The starting design is an antibody Fv modelled against a WGR domain-containing protein from Streptosporangiaceae. Its heavy-chain loops lie along a target helix, while its light-chain loops mainly meet the loop that follows.

Target: MVRAIGWELHYRDASANSNKVYRVIVTHRLLITNYAKYGALGQFQFQALPSLAQVRDRAVRITTEKERKGYRASRPVTEFEIALDDYSEVCDGDQGVQRHVRQRILDNLLAAAPELTHD

Starting design: VH: QVQLVQSGAEVKKPGASVKLSCKASGFTFTTYEISWVRQAPGQGLEWMGEIYPGDGGANYAQKFQGRVTITADTSTSTAYMELSSLRSEDTAVYYCARFDRLLFLDDGGQGGGLFDSWGQGTLVTVSS VL: DIQMTQSPSSLSASVGDKVTITCHASQGIYNNLAWYQQKPGKAPKPLIYAASRLLSGVPSRFSGGGSGADYTLTISSLQPEDFATYYCQQSSSRPLTFGQGTKVEIK

A model of the two together, with the target as the first chain:
Amino acid sequence: MVRAIGWELHYRDASANSNKVYRVIVTHRLLITNYAKYGALGQFQFQALPSLAQVRDRAVRITTEKERKGYRASRPVTEFEIALDDYSEVCDGDQGVQRHVRQRILDNLLAAAPELTHD
Amino acid sequence: QVQLVQSGAEVKKPGASVKLSCKASGFTFTTYEISWVRQAPGQGLEWMGEIYPGDGGANYAQKFQGRVTITADTSTSTAYMELSSLRSEDTAVYYCARFDRLLFLDDGGQGGGLFDSWGQGTLVTVSS
Amino acid sequence: DIQMTQSPSSLSASVGDKVTITCHASQGIYNNLAWYQQKPGKAPKPLIYAASRLLSGVPSRFSGGGSGADYTLTISSLQPEDFATYYCQQSSSRPLTFGQGTKVEIK
């Protein structure tokens, strides 16, 4: 298993019929982003970077950009695990990753994220 | 090791502008948001806005929109806050603070971030 | 904008007392909450992040709790050095906002 950290931002504008989520996942030298309509698998980007420091910088930059556009945090920052075989598929930043690998990575994040009662 | 060193106290007349500086050291300046937070005498903390020096993007509280400008100079690792059209109600201690999102794999747990390092504060007095 | 309301605004307590400060957000903030201690003439000092996680070096008598829109800071056995003003702060959305503060006085 490979340790990862993920978080989720939510944008909702009923007047524009917009209800979408943006997820950021950080592990060692890999940045994963996921953009989706609420409840959908959406689209993934996988980016391998030379260092954890560079992954962190890109993750903060992306998060800050989304927050300026009105996205708000919808789950806490969550530690979770990616299966080693799944990580081996994605660790070089190849965008041709199989759908079921993408689905498992997302499922692991959402299963590890505590269900918080919203008001 | 992490330090934020602010410029000295200012005395201003109503209607003037003030520009404060916040020199950062001990961390990678371009990877943390820097906020400006003020505190009027006997009052609470008030977030004014922030900058992400990595892309120069800024975000302001609505109360200060149009009067405040926050900038950063990455070559000197210095953040700035300029407040215009000063009033006596702007008399306060102004802090710069680093916002840390706690995005480390080896830390074991994170959540939402916090202001983990603060400058010493700069008193701005606005009086006629 | 998310408004943060603390209560009480001030309190007096004796050394050894249990003190509880509450923080109410105008909407859910998903545990994106920090607590700070500020002593007179000093910058605020962080205590707690993610609603309940203590920073390294913070005494274990401090604890945080709550979820959704309602959060607490508890000092289990008040010490003389805990005389200070305490602030909550949300990071769920921009703008970042603070509670108005709670002044704790030691009798």
């Amino acid at each position: 298993m490979v340790r990862a950290i993920g978080w989720e931002l939510h944008y909702r504008d009923a007047s524009a019929n917009s209800n979408k989520v943006y997820r950021v996942i950080v592990t060692h030298r890999l940045l994963i982003t996921n953009y989706a309509k609420y409840g959908a698998l959406g689209q993934f980007q996988f980016q391998a970077l030379p260092s954890l420091a560079q992954v962190r910088d890109r993750a903060v930059r992306i998060t800050t950009e989304k927050e300026r556009k009105g996205y708000r945090a919808s789950r806490p920052v969550t530690e979770f695990e990616i299966a080693l075989d799944d990580y081996s598929e994605v660790c070089d930043g190849d965008q041709g990753v199989q759908r079921h690998v993408r689905q498992r990575i997302l499922d692991n994040l959402l299963a590890a994220a505590p269900e918080l009662t919203h008001d | 090791q992490v330090q934020l060193v602010q410029s000295g106290a200012e005395v201003k007349k109503p209607g003037a502008s003030v520009k404060l500086s916040c020199k950062a050291s001990g961390f990678t300046f371009t990877t943390y948001e820097i906020s400006w937070v003020r505190q009027a005498p006997g009052q609470g903390l008030e977030w004014m806005g922030e900058i992400y020096p990595g892309d120069g993007g800024a975000n302001y509280a609505q109360k200060f929109q149009g009067r405040v400008t926050i900038t950063a100079d990455t070559s000197t690792s210095t953040a700035y806050m300029e407040l215009s059209s000063l009033r006596s109600e702007d008399t306060a201690v102004y802090y710069c603070a680093r916002f840390d999102r706690l995005l480390f794999l080896d830390d074991g747990g994170q959540g939402g971030g916090l202001f983990d390092s603060w400058g010493q504060g700069t008193l701005v007095t606005v009086s006629s | 904008d998310i408004q943060m309301t603390q209560s009480p605004s001030s309190l007096s307590a004796s050394v050894g007392d249990k003190v509880t400060i509450t923080c109410h957000a105008s909407q859910g903030i998903y545990n994106n909450l920090a607590w700070y201690q500020q002593k007179p003439g000093k910058a605020p000092k962080p205590l707690i992040y993610a609603a309940s996680r203590l920073l390294s070096g913070v005494p274990s008598r401090f604890s945080g709790g709550g979820s959704g829109a309602d959060y607490t800071l508890t000092i289990s056995s008040l010490q003389p050095e805990d005389f200070a003003t305490y602030y909550c702060q949300q990071s769920s959305s921009r703008p970042l906002t603070f509670g108005q503060g709670t002044k704790v006085e030691i009798k």

All structures and outcomes here are computational predictions, and none has been confirmed by experiment. Numbering is sequential along each chain. Each trial is compared with the reference, the best design so far.

## Trial 1: heavy-chain position 31

Does heavy-chain T31Y damage binding to the target? It does; predicted binding suffers. Thr31 in CDR-H1 rests against Asp57 of the target helix, whereas the tyrosine variant cannot be placed reliably. The ring may be too bulky here. The starting design remains the reference.

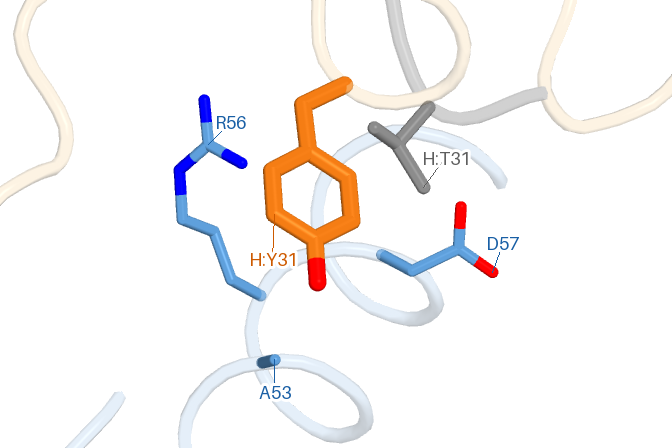
Heavy-chain T31Y near target Ala53, Arg56 and Asp57, with the old side chain gray, the new one orange and target residues blue. Each close-up shows one of several predicted models, with close polar atoms joined by dashes; some don't hold up in repeat predictions, and the text doesn't count them.

## Trial 2: light-chain position 92

Is there any binding benefit from light-chain S92Y? None; it is a predicted liability and is dropped. Ser92 in CDR-L3 makes a backbone-to-backbone hydrogen bond with target Ala73. With tyrosine the binding geometry is uncertain, perhaps because a large side chain hinders that close approach.

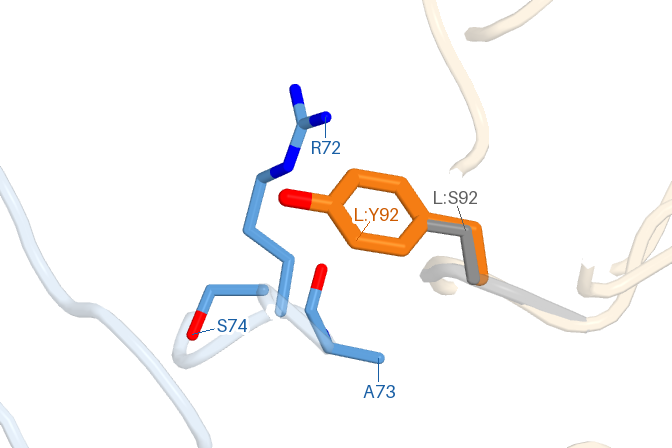
Light-chain S92Y beside target Arg72, Ala73 and Ser74.

## Trial 3: heavy-chain 52 and light-chain 30

What is the predicted effect of heavy-chain Y52N with light-chain Y30L? Negative. Tyr52 hydrogen-bonds to target Asp57 and lies against Val60 and Arg61, while Tyr30 covers target Ala73, Ser74, Leu116 and His118. The variant has no dependable placement. Losing aromatic surface may be the cause, but neither mutation is isolated, and both are discarded.

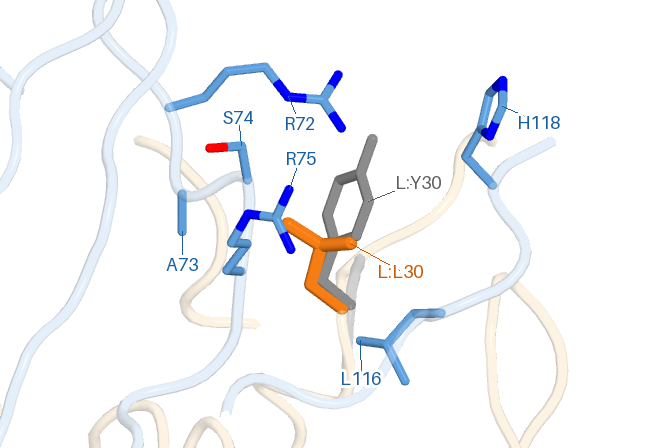
Light-chain Y30L near target Ala73, Ser74, Leu116 and His118.

## Trial 4: heavy-chain position 31

Does heavy-chain T31S weaken or strengthen association with the target? It strengthens it greatly in the prediction. Where threonine only leans on target Asp57, serine hydrogen-bonds to it. Heavy-chain Tyr52 gives up its bond to that side chain, and heavy-chain Gln110 gains contact with target Glu79. Shedding a methyl group may let the loop settle better. This variant becomes the reference.

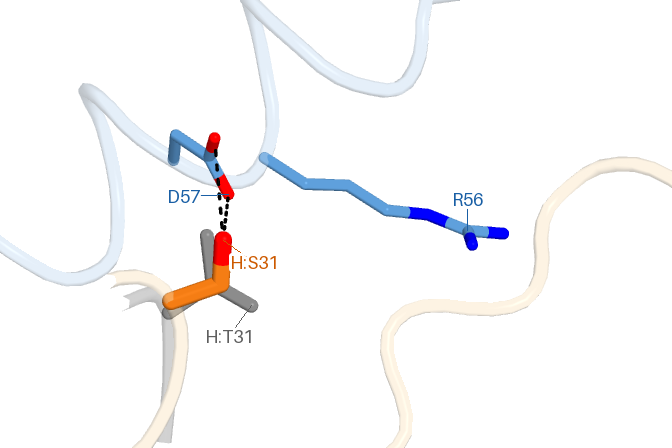
Heavy-chain T31S with target Arg56 and Asp57.

## Trial 5: heavy-chain 103 and light-chain 93

What happens to binding with heavy-chain L103E and light-chain S93A? It likely falls sharply, and neither is kept. Leu103 in CDR-H3 sits against target Trp7 and Arg56, and Ser93 against target Arg72. No reliable arrangement emerges for the variant. A charge beside tryptophan is a plausible culprit, though the alanine could contribute.

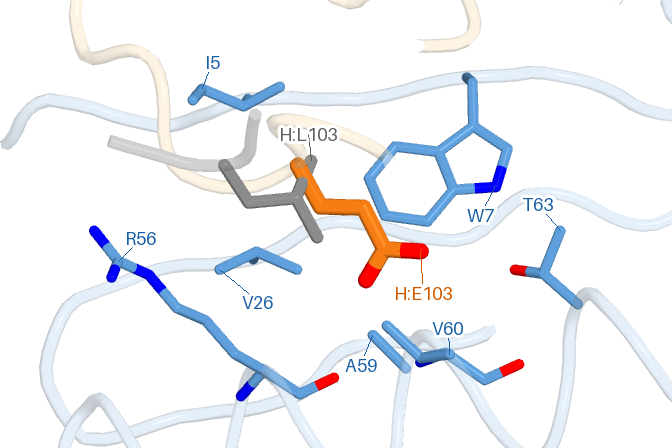
Heavy-chain L103E among target Ile5, Trp7, Val26, Arg56 and Val60.

## Trial 6: heavy-chain position 108

Does heavy-chain G108N damage binding? It does; predicted binding suffers badly, so the reference stands. Gly108 in CDR-H3 only grazes target Arg3 and Glu79, and the asparagine variant cannot be positioned with confidence. Such faint contacts do not explain a loss this large.

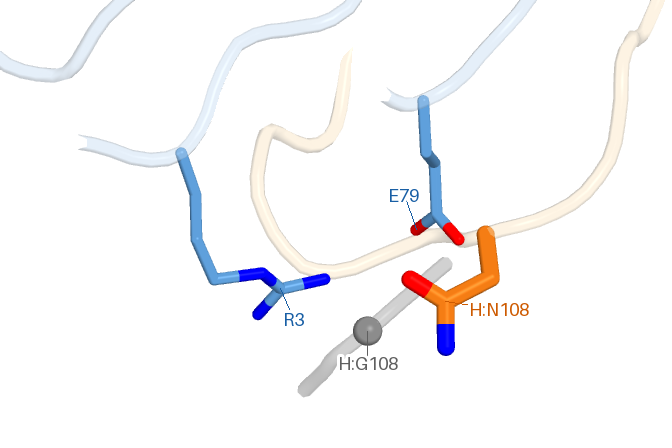
Heavy-chain G108N near target Arg3 and Glu79.

## Trial 7: heavy-chain 103 and light-chain 92

Is there any benefit from heavy-chain L103D with light-chain S92R? None; the pair is a severe predicted liability and is set aside. Leucine's contacts with target Trp7 and Arg56, and serine's backbone bond to target Ala73, give way to an uncertain model. Both acids tried at 103 accompany large losses, suggesting a nonpolar site, but neither is tested alone.

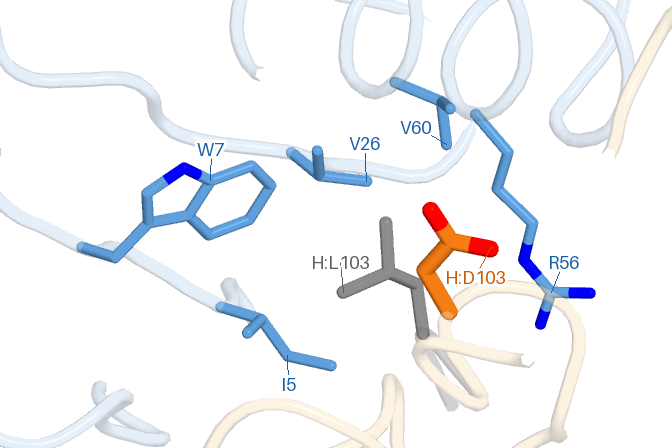
Heavy-chain L103D near target Ile5, Trp7, Arg56 and Val60.

## Trial 8: heavy-chain position 109

How is heavy-chain G109L predicted to affect binding? Positively. Glycine only brushes target Arg3, Ile5 and Glu79, while leucine nestles against Ile5 and Thr27, probably burying more nonpolar surface. Heavy-chain Leu105 and Gln110 lose contact with target Thr27 and Glu79, respectively, but heavy-chain Asp55 escapes the like charge of target Glu65. G109L joins the reference.

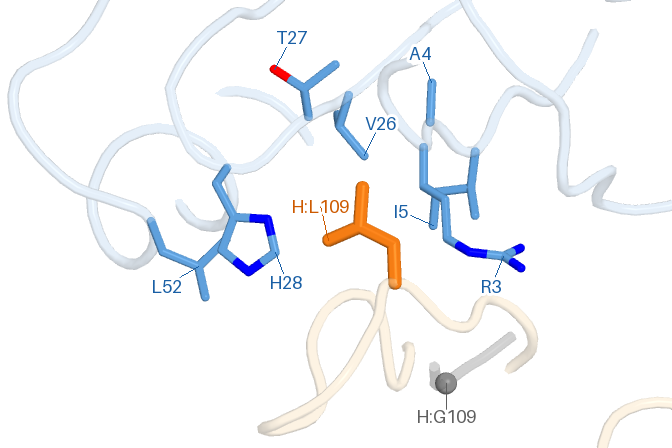
Heavy-chain G109L near target Arg3, Ile5, Thr27 and Leu52.

## Trial 9: heavy-chain position 111

Does heavy-chain G111V weaken or strengthen the association? It weakens it greatly in the model and is not retained. Glycine skims target Ile5 and Val77. Valine makes fuller contact with Val77, but light-chain Ser93 loses a hydrogen bond to target Arg72. These changes hardly account for the drop; CDR-H3 may need glycine's flexibility here.

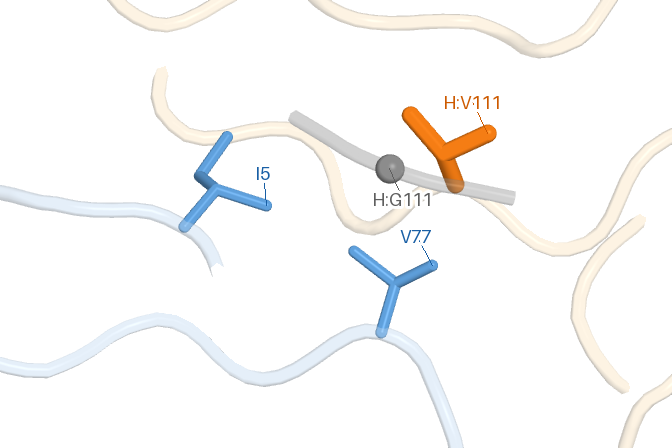
Heavy-chain G111V beside target Ile5 and Val77.

## Trial 10: heavy-chain 108 and light-chain 32

What happens to binding with heavy-chain G108F and light-chain N32Y? It likely goes up. Gly108 has no consistent contact, whereas phenylalanine spreads over target Arg3, Ala4, Ile5 and Thr27. In CDR-L1, asparagine barely reaches target Ala73, Arg75 and Val77, while tyrosine rests on Ala73 and Val77. Both rings plausibly cover exposed nonpolar surface, though their contributions cannot be separated. Both enter the reference.

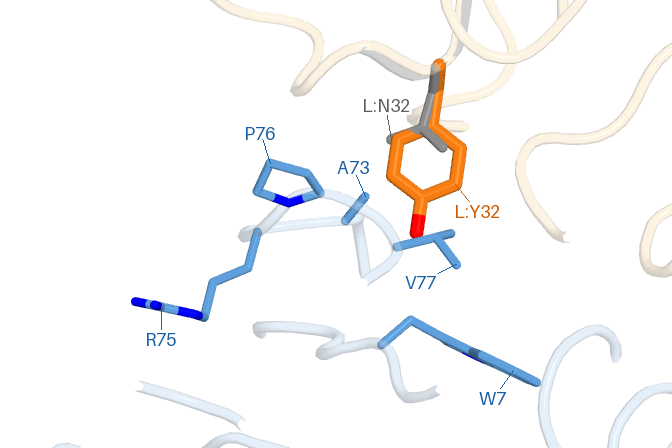
Light-chain N32Y near target Ala73, Arg75 and Val77.

## Trial 11: heavy-chain position 54

Does heavy-chain G54F damage binding? It doesn't; predicted binding is about level. Glycine's backbone hydrogen bond to target Arg61 is traded for ring contact with the same residue, possibly an even exchange. The bond from light-chain Ser93 to target Arg72 also disappears, suggesting it is dispensable. The reference keeps glycine.

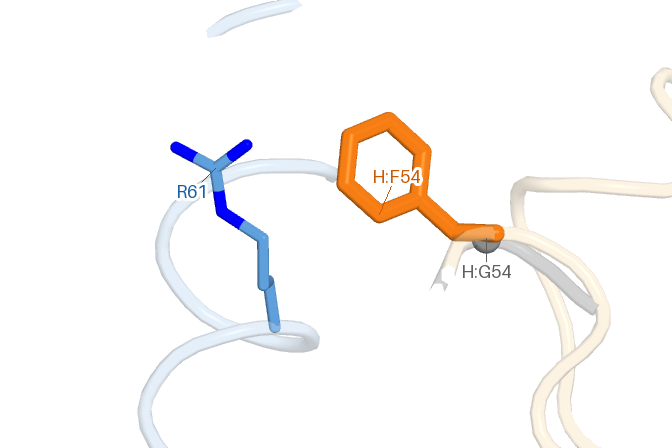
Heavy-chain G54F with target Arg61.

## Trial 12: heavy-chain 52 and light-chain 30

Is there any benefit from heavy-chain Y52D with light-chain Y30F? None; the pair is a predicted liability and is dropped. Aspartate forms a salt bridge with target Arg61 but gives up tyrosine's packing on Val60, Arg61 and Thr64. Phenylalanine preserves the contacts from target Ala73 to Pro76 and adds Leu116. The missing ring at 52 therefore seems the likelier cause, although it is not isolated.

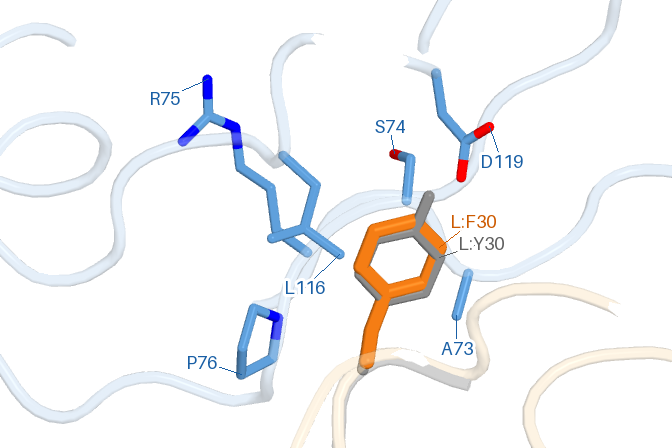
Light-chain Y30F along target Ala73, Ser74, Arg75, Pro76 and Leu116.

## Trial 13: heavy-chain 31 and light-chain 31

What is the predicted effect of heavy-chain S31A with light-chain N31D? Neutral. Alanine retains the backbone hydrogen bond to target Arg56 but loses serine's bond to Asp57. Light-chain Asn31 has no stable contact, and aspartate only skims target Pro76. Unless the mutations offset each other, small size may matter more than a hydroxyl at heavy-chain 31. Neither is adopted.

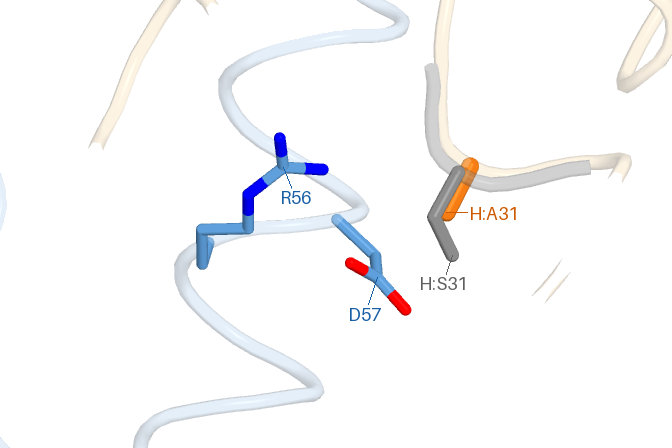
Heavy-chain S31A beside target Arg56 and Asp57.

## Trial 14: heavy-chain position 102

Does heavy-chain L102M weaken or strengthen the association? It does neither appreciably in the prediction, and leucine stays. Leu102 lies against target Trp7 and Arg56, with a backbone hydrogen bond to the latter, while methionine holds no lasting contact. The contacts leave this tolerance unexplained.

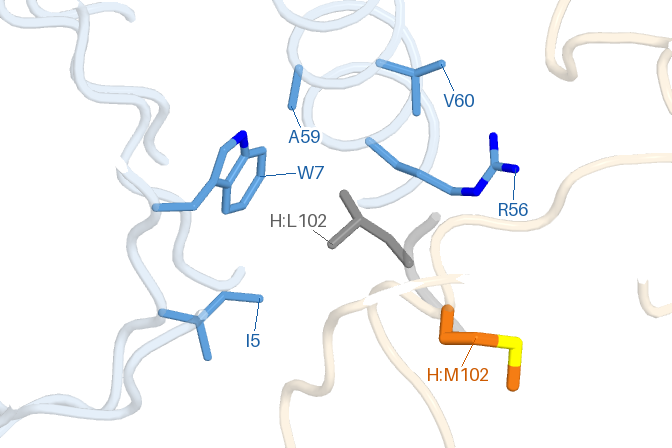
Heavy-chain L102M near target Trp7, Arg56 and Val60.

## The resulting design and the target's preferences

The best design comes from trial 10 and carries heavy-chain T31S, G108F and G109L with light-chain N32Y. It is predicted to bind far better than the start, with a confidently modelled interface.

Final design: VH: QVQLVQSGAEVKKPGASVKLSCKASGFTFTSYEISWVRQAPGQGLEWMGEIYPGDGGANYAQKFQGRVTITADTSTSTAYMELSSLRSEDTAVYYCARFDRLLFLDDFLQGGGLFDSWGQGTLVTVSS VL: DIQMTQSPSSLSASVGDKVTITCHASQGIYNYLAWYQQKPGKAPKPLIYAASRLLSGVPSRFSGGGSGADYTLTISSLQPEDFATYYCQQSSSRPLTFGQGTKVEIK

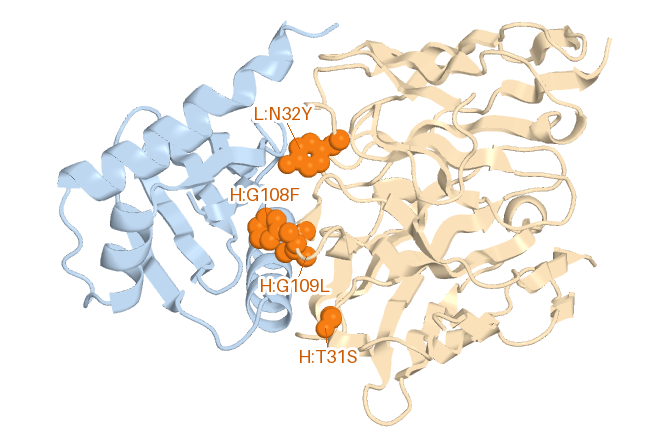
The final complex, with the target pale blue, the binder pale orange and the mutated side chains as orange spheres.

Along the target helix, the predictions favor a small residue at heavy-chain 31 and an aromatic at 52. Heavy-chain Asp55, Asp100 and Arg101 form salt bridges with target Arg68, Arg56 and Glu67, respectively, though none is varied here.

In CDR-H3, they favor nonpolar side chains: Leu103, Phe108 over the target strand around Ile5, and Leu109, which ends up against target Leu52 and Arg56. On the light chain, they favor rings at 30 and 32 over the target stretch from Ala73 to Val77, with a compact serine at 92.

They argue against bulk at heavy-chain 31 or light-chain 92, asparagine at heavy-chain 108 and valine in place of Gly111. Evidence from paired mutations also cautions against acids at heavy-chain 103 and short polar residues at 52.